Client: Here is my target, a GDSL-type esterase/lipase family protein from Micromonospora arborensis: MRLLEVETRWQPDERRRPRWVHYGSSISQGRGAASPSTAWHALVAESAGWDLTSLALGAACHMQPMTARLMRDLPAEVLTACVGINSQALGSLGPETFTAAVIGFVRTVRERHPVTPLMMMSTIYAPDRESVAGPSGLTIEDCRARTARAVELLRAAGDLHVHYLDGLKIFGPSDAELMLEPLSIERLHPGPAGHHLFAERFLDHLGMVPSLIARVSA

Here is my starting minibinder: MTLDEVARKVYDLLVEAFKDDPDGSIDVSREDGEIRIRFTNADGDEVTFTLRGNSDGTVKSVRIKADMDDFERAVELVLRFLNEVLR

This is the structural model for those sequences.
């Protein structure tokens, strides 16, 4: 684990803007976009009028406690995370630990963000890994189910500001042609048109969360 | 914040963060509204801040790429940037 990549983007005017912190993998680094300005997260930030801080770890997004503390310690009005793809691929979390890691990640963030809207997203369509177990025995389907389960448990325990987003609703099997050219390892990243679609759907689903509606429509 | 103000803060942050690294160096370059501030050392550690500005000179984005064997030090550096420059 060697590469940490963080990006902060501000909107061009001087108004104070909602701050969005996003945690994710290389997909959240904007791999496959035509330019930094047309990566899906940049498009979302521009459209919503948000200042973005992206905590993106290429091949290293494992919900490590240090990364939860990064998100915890940043001021933000909107929090999102996309998890699972690197844990599945590298076997850093298994059947006994994945749900607990999601819960632990969220609870760490909640130490300084008790009510901030937090969207936990499972990874987008991964055609070669959906039903194929990684080194720890988890498939991508398993990681999605465990992410959803973790959010269900957190909400049942009283955290009504954490929400689950199924990554397949953002970029699913019907969108596979918008991925970069399909070699099996490269079938993890949307291409240029895929980044635009990703951004559109991400915004649509964020707008369905009542506590986020006013922030999205600004 | 202006691009030059952020660049100055980043440079000072890197000097302080790596002051005890005897083989470290910091390179600064500027091209087409972009400032790149890059720390490297003999051990192969590399930290690059890429700062992009708007046409009015305000900062548009900062990207940090930290390729270091010491992940905890990389995270600490990022936290310092976010707390000291963005605050």
């Amino acid at each position: 684990m060697r590469l940490l990549e963080v990006e902060t983007r501000w909107q061009p005017d001087e108004r104070r803007r909602p701050r969005w912190v996003h945690y994710g993998s290389s997909i959240s680094q904007g791999r496959g976009a035509a330019s930094p300005s047309t990566a899906w997260h940049a498009l979302v930030a521009e459209s919503a009028g948000w200042d973005l801080t992206s905590l993106a770890l290429g091949a290293a997004c494992h919900m490590q406690p240090m990364t939860a503390r990064l998100m915890r310690d940043l001021p933000a009005e909107v929090l999102t995370a996309c998890v699972g793809i690197n844990s599945q691929a590298l076997g850093s979390l298994g059947p006994e630990t994945f749900t607990a890691a999601v819960i632990g990640f969220v609870r760490t963030v909640r130490e300084r963000h008790p009510v901030t809207p937090l969207m936990m997203m499972s990874t987008i369509y991964a055609p070669d890994r959906e039903s194929v177990a990684g080194p720890s025995g988890l498939t991508i389907e398993d990681c999605r189910a465990r992410t959803a389960r973790a959010v269900e448990l957190l909400r049942a325990a009283g955290d009504l500001h954490v929400h689950y987003l199924d990554g397949l609703k953002i970029f699913g099997p019907s969108d596979a042609e918008l991925m970069l050219e399909p070699l099996s390892i490269e079938r993890l990243h949307p291409g240029p048109a895929g980044h635009h679609l990703f951004a559109e759907r991400f915004l649509d689903h964020l707008g369905m969360v009542p506590s986020l509606i006013a922030r999205v429509s600004a | 914040m202006t691009l030059d103000e952020v660049a100055r803060k980043v440079y000072d942050l890197l000097v302080e963060a790596f002051k005890d690294d005897p083989d470290g160096s910091i390179d600064v370059s500027r091209e087409d509204g972009e400032i790149r501030i890059r720390f490297t050392n003999a051990d192969g550690d590399e930290v690059t801040f890429t700062l992009r500005g708007n046409s009015d000179g305000t900062v548009k984005s900062v990207r940090i790429k930290a390729d270091m064997d010491d992940f905890e030090r990389a995270v600490e550096l990022v936290l310092r940037f976010l707390n000291e420059v963005l605050r």

Where do they meet?

Consultant: The binder's fourth strand pairs through backbone hydrogen bonds with the target strand running from Arg2 to Trp10. The binder's second helix covers the target's Leu4, Val6, Met66, Leu70 and Leu74. All structures and binding changes here are computed, with no confirmation by measurement.

Client: Categorise Ile64Val with Val78Ser: affinity-enhancing, affinity-reducing or affinity-neutral.

Consultant: Predicted to be affinity-reducing, though the variant has no reliable pose. Originally both residues touch the target's Val6, and Val78 also meets its Leu4. Smaller side chains, one polar, probably cover that greasy patch poorly. The starting design remains the running best.

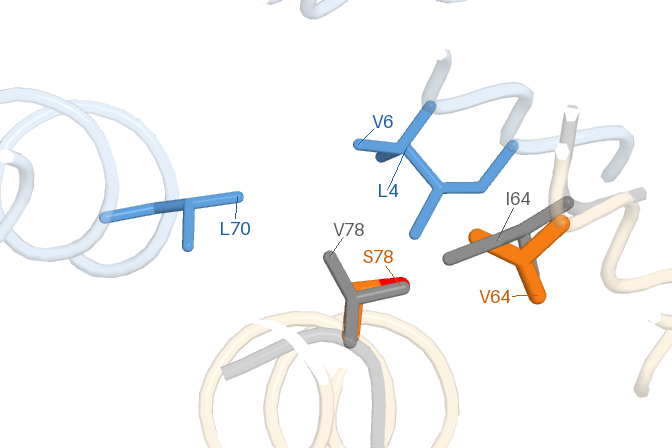
Ile64Val and Val78Ser near target Leu4, Val6 and Leu70, with old side chains gray, new ones orange and target residues blue. Only one of the repeated predictions is pictured each time, with dashes for its possible hydrogen bonds; the discussion ignores those that don't recur across predictions.

Client: I'm deciding whether to order Lys60Arg with Val78Ala. Does it bind better or worse?

Consultant: Neither; the prediction is about the same, so neither swap stays. Arginine keeps the backbone bond to target Trp10 and the like charge near target Arg9. Ala78 still touches target Val6 but leaves Leu4, which the binder's Ala66 and Phe71 pick up, perhaps compensating.

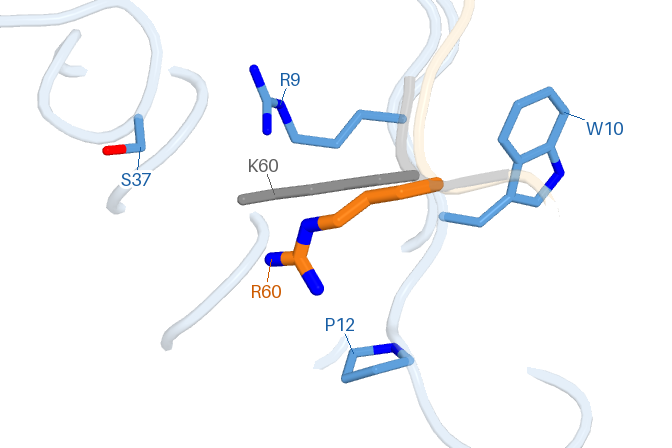
Lys60Arg beside target Arg9 and Trp10.

Client: Does Val62Ile with Val78Ile gain or lose affinity?

Consultant: Neither gain nor loss is predicted, and the running best stands. Ile62 keeps its backbone bond to target Thr8 but leaves Trp10, while the longer Ile78 additionally reaches target Leu70. These changes may cancel.

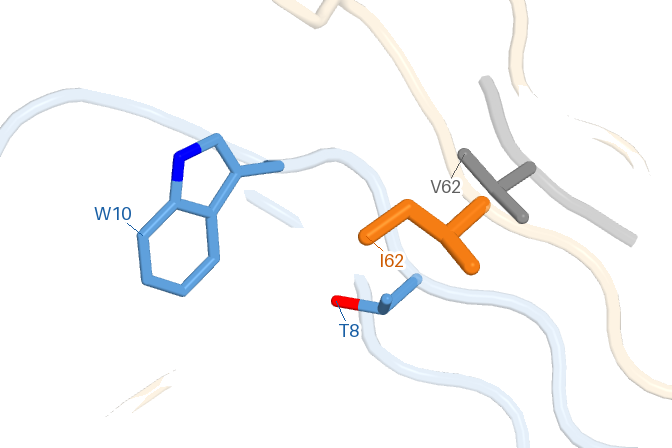
Val62Ile beside target Thr8 and Trp10.

Client: How would you categorise Asp69Phe with Leu79Ile?

Consultant: Affinity-neutral in the model, so both are set aside. Neither residue at 69 holds a steady target contact, and isoleucine, similar in size and greasiness to leucine, meets target Leu70 just as before.

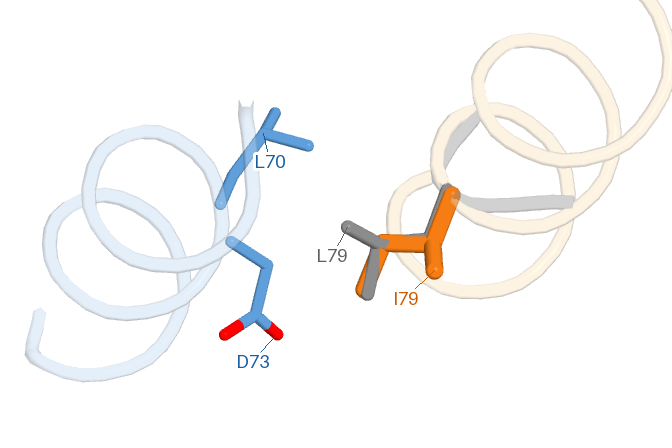
Leu79Ile beside target Leu70 and Asp73.

Client: Would Asp67Glu with Leu82His bind better or worse?

Consultant: Far better, by prediction; this becomes the running best. Asp67 only grazes the target, whereas the longer glutamate rests on its Met1 and Leu3. His82 keeps leucine's contact with target Leu74, adds Thr53 and hydrogen-bonds to Thr8. A polar ring plausibly suits a spot where threonines border a leucine, although the swaps' contributions cannot be separated.

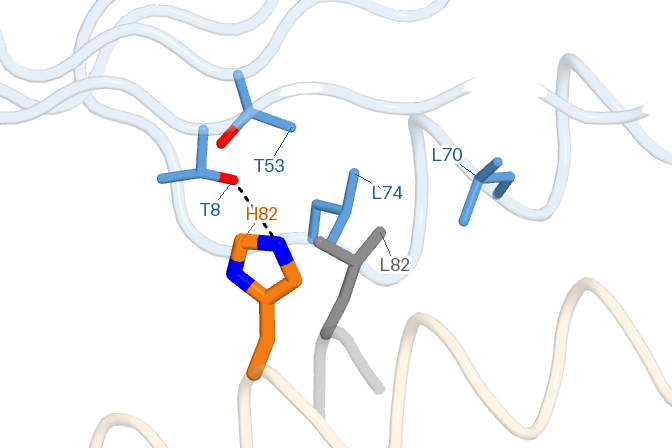
Leu82His among target Thr8, Thr53, Leu70 and Leu74.

Client: Is affinity gained or lost with Leu79Phe and Leu86Lys?

Consultant: A large loss is predicted, without a dependable pose, so both are dropped. In the running best, Leu79 lies against target Leu70, Asp73 and Leu74, and Leu86 against Trp10. Phenylalanine may crowd the first spot, and a charged lysine may cover the tryptophan poorly.

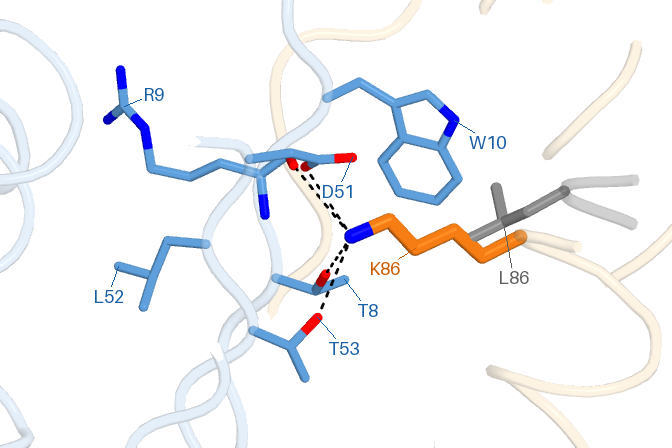
Leu86Lys near target Thr8, Trp10 and Thr53.

Client: Which category fits Arg52Pro with Asp69Asn?

Consultant: Strongly affinity-reducing, as computed; the running best holds. Arg52 only brushes target Pro36, but proline could distort the binder's third strand. Asn69 loses aspartate's hydrogen bond to the target's Met1 backbone, and the binder's Met68 loses its pairing with target Arg2, suggesting that this end loosens.

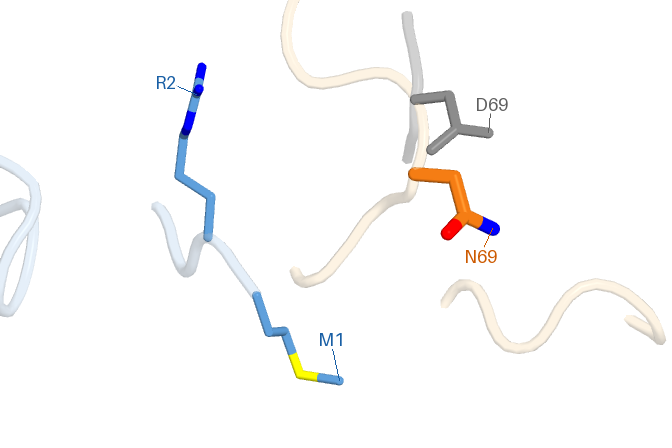
Asp69Asn beside target Met1 and Arg2.

Client: Should I order Ser61Thr with Glu67Gln?

Consultant: Predicted binding drops sharply, so neither carries forward. Threonine touches target Arg9 as serine does. Glutamine keeps target Leu3 but leaves Met1, and the binder's His82 no longer rests against target Thr8. These modest changes don't explain so large a drop.

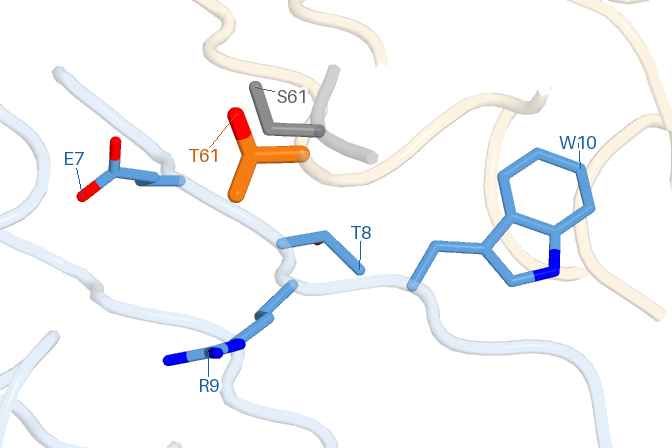
Ser61Thr beside target Glu7, Thr8, Arg9 and Trp10.

Client: Does Val59Leu with Ile64Val lose or gain affinity?

Consultant: It is expected to lose a great deal and is discarded. Leu59 still touches target Trp10, and Val64 keeps the backbone bond to target Val6, so contacts offer little explanation. Ile64Val appears in both this and an earlier losing variant, which makes it a suspect.

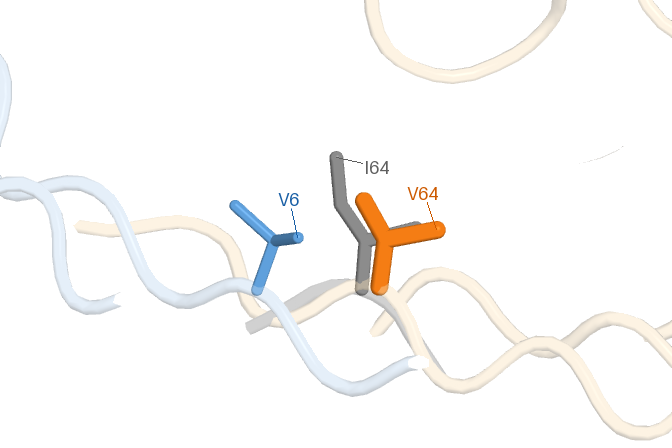
Ile64Val beside target Val6.

Client: Categorise Ile64Trp with Val75Leu.

Consultant: Predicted to be strongly affinity-reducing; the running best is unchanged. Tryptophan keeps the backbone bond and adds packing on target Val6, but Leu75 retains only target Met66, losing Leu70. The binder's His82 also loses its hydrogen bond to target Thr8. The added bulk may shift the helix.

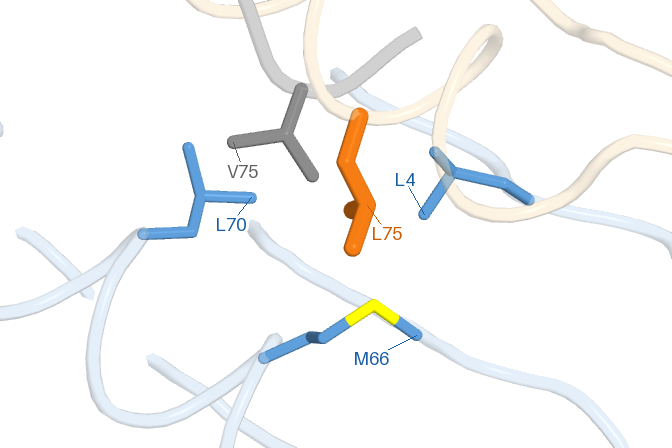
Val75Leu near target Leu4, Met66 and Leu70.

Client: Would Glu72Ser with His82Pro bind better or worse?

Consultant: Far worse in the prediction, with no trustworthy pose, so neither stays. Serine may be too short to reach target Met66 as Glu72 does. Proline cannot make histidine's side-chain bond to target Thr8 and tends to break helices.

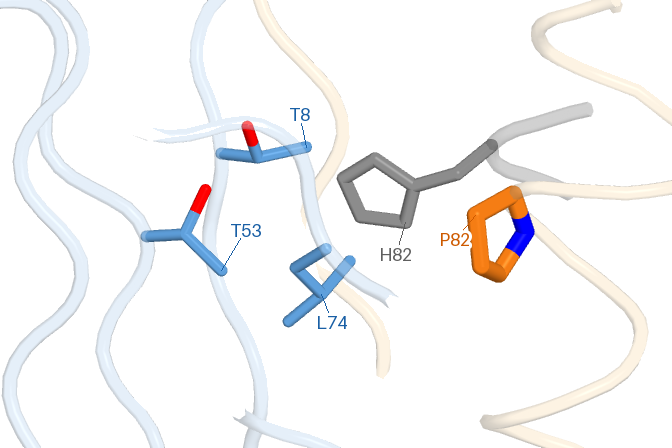
His82Pro near target Thr8, Thr53 and Leu74.

Client: Is Met68Tyr with Leu79Ala a gain or a loss?

Consultant: A predicted loss, leaving the running best in place. Tyr68 loses methionine's backbone bond to target Arg2. Ala79 hardly reaches target Leu70, where leucine also covers Asp73 and Leu74. Strand and helix both appear to lose grip.

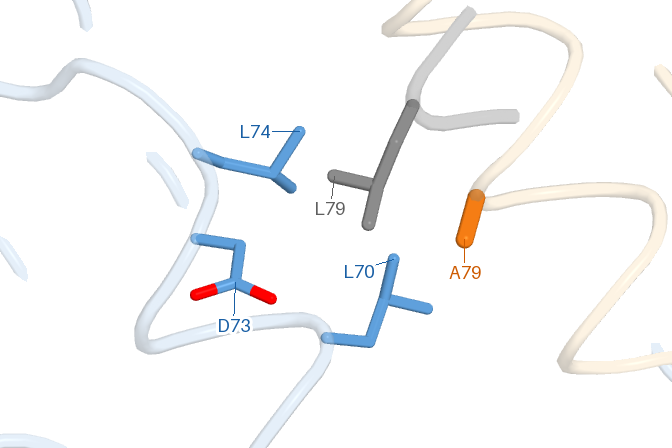
Leu79Ala near target Leu70, Asp73 and Leu74.

Client: Where do you place Lys65Arg with Asp69Glu?

Consultant: Affinity-enhancing, as modelled, making it the running best. Arg65 keeps lysine's contact with target Leu3 and forms a salt bridge to target Glu5, while the binder's Arg63 gives up its own. Glu69 loses the bond to target Met1 and only skims the surface. Arginine's reach toward the acid may help, but these trades don't clearly explain the gain.

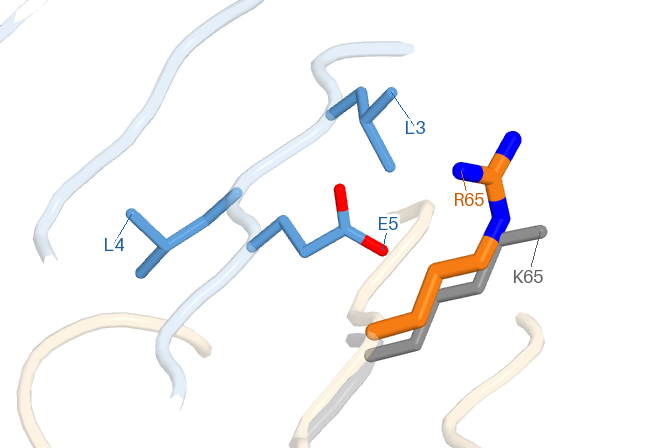
Lys65Arg beside target Leu3, Leu4 and Glu5.

Client: Is Ile64Lys with Glu67Leu better or worse to order?

Consultant: Worse; modelled binding drops, and both are left behind. Lys64 keeps its backbone bond, packs against target Val6 and adds a hydrogen bond to Thr8. Leu67 adds target Met1 to the Leu3 contact. However, the binder's Arg65 cedes its salt bridge to Arg63, and placing a charge beside hydrophobic Val6 may cost more than the new contacts repay.

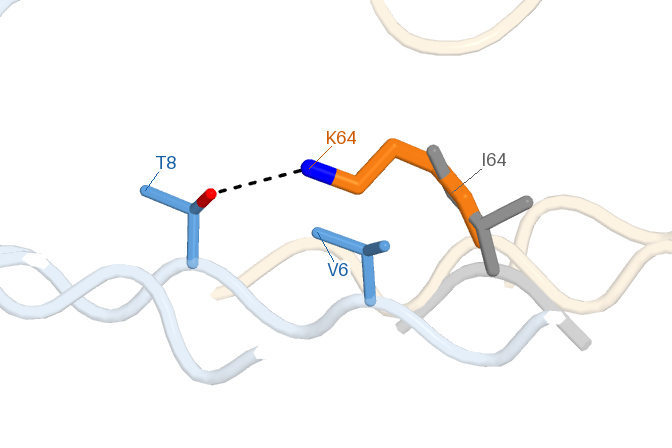
Ile64Lys beside target Val6 and Thr8.

Client: Does Phe71Met with Ala74Gln lose or gain affinity?

Consultant: It gains predicted affinity and becomes the running best. Phe71 touches the target's Arg2, Leu4, Leu57, Met66 and Thr67, whereas methionine meets just its Gln64 and Met66. The binder's Gln74 keeps alanine's contact with target Leu4 and reaches the Arg2 backbone with a hydrogen bond. That bond may outweigh the lost packing, and flexible methionine may make room for it.

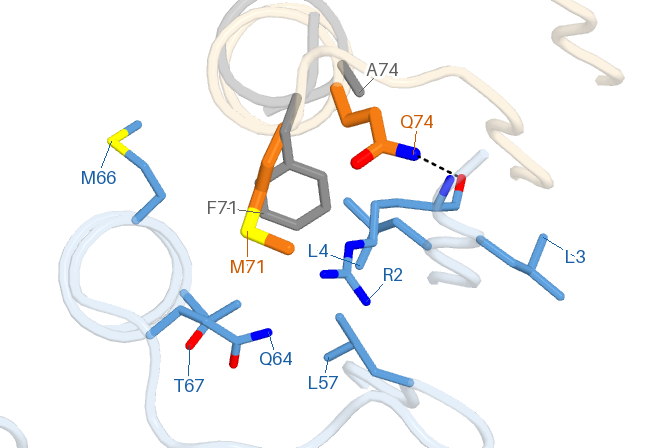
Phe71Met and Ala74Gln near target Arg2, Leu4, Leu57, Gln64, Met66 and Thr67.

Client: Categorise Met68Glu with Gln74Asn.

Consultant: Affinity-reducing, by prediction, so neither is kept. Glu68 retains the backbone bond to target Arg2 and adds packing there. Asn74 loses glutamine's hydrogen bond to that residue and scarcely meets target Leu4, suggesting that an amide here needs the longer reach.

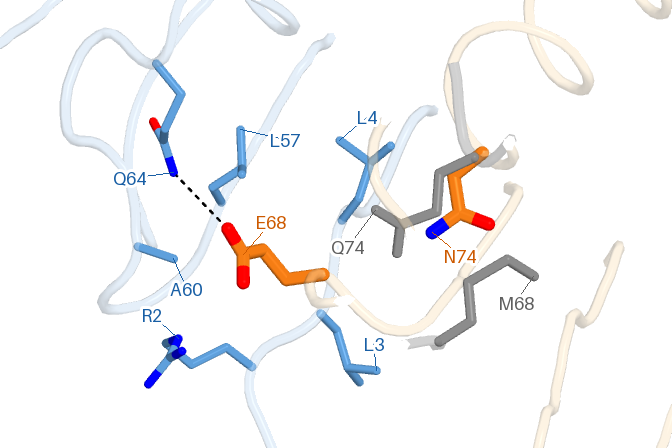
Met68Glu and Gln74Asn near target Arg2, Leu4 and Gln64, with the old binder laid onto the new pose.

Client: Which design comes out best overall?

Consultant: The one carrying Asp67Glu, Leu82His, Lys65Arg, Asp69Glu, Phe71Met and Ala74Gln. It is predicted to bind far better than the start, with a confidently modelled interface.

Its sequence is: MTLDEVARKVYDLLVEAFKDDPDGSIDVSREDGEIRIRFTNADGDEVTFTLRGNSDGTVKSVRIRAEMEDMERQVELVLRFHNEVLR

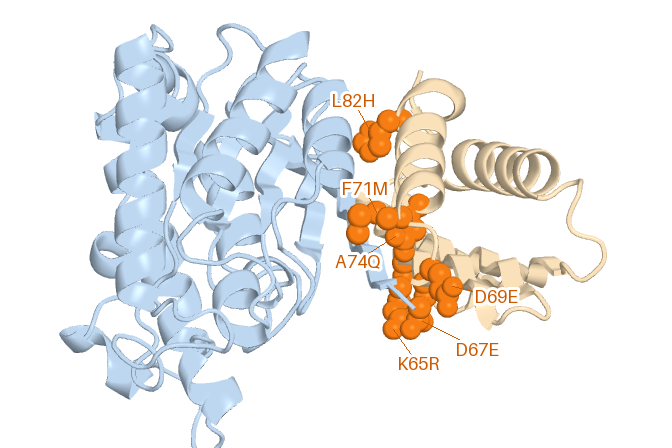
The final complex, with the target pale blue, the binder pale orange and side chains that differ from the start as orange spheres.

Client: What does this target want from a binder?

Consultant: The predictions favor a continuous paired strand, with binder positions 60, 62, 64, 66 and 68 bonding to the target's backbone from Trp10 to Arg2. Along it, they favor isoleucine at 64, arginines at 63 and 65 facing target Glu5, and glutamate at 67.

They also favor medium-sized hydrophobic side chains: binder Val75, Val78 and Leu79 over target Leu70 and its neighbors, Met71 against target Met66, and Val59, Val62 and Leu86 around target Trp10. Position 78 tolerates alanine or isoleucine in the pairs tried. At the edges, the favored residues are polar and long enough to hydrogen-bond, with binder Gln74 reaching the target's Arg2 backbone and His82 its Thr8.

They disfavor proline in the binder's strands or helix, replacing Ile64, alanine or phenylalanine at 79, lysine at 86 and asparagine at 74. Since every variant changes a pair of residues, each individual preference remains an inference.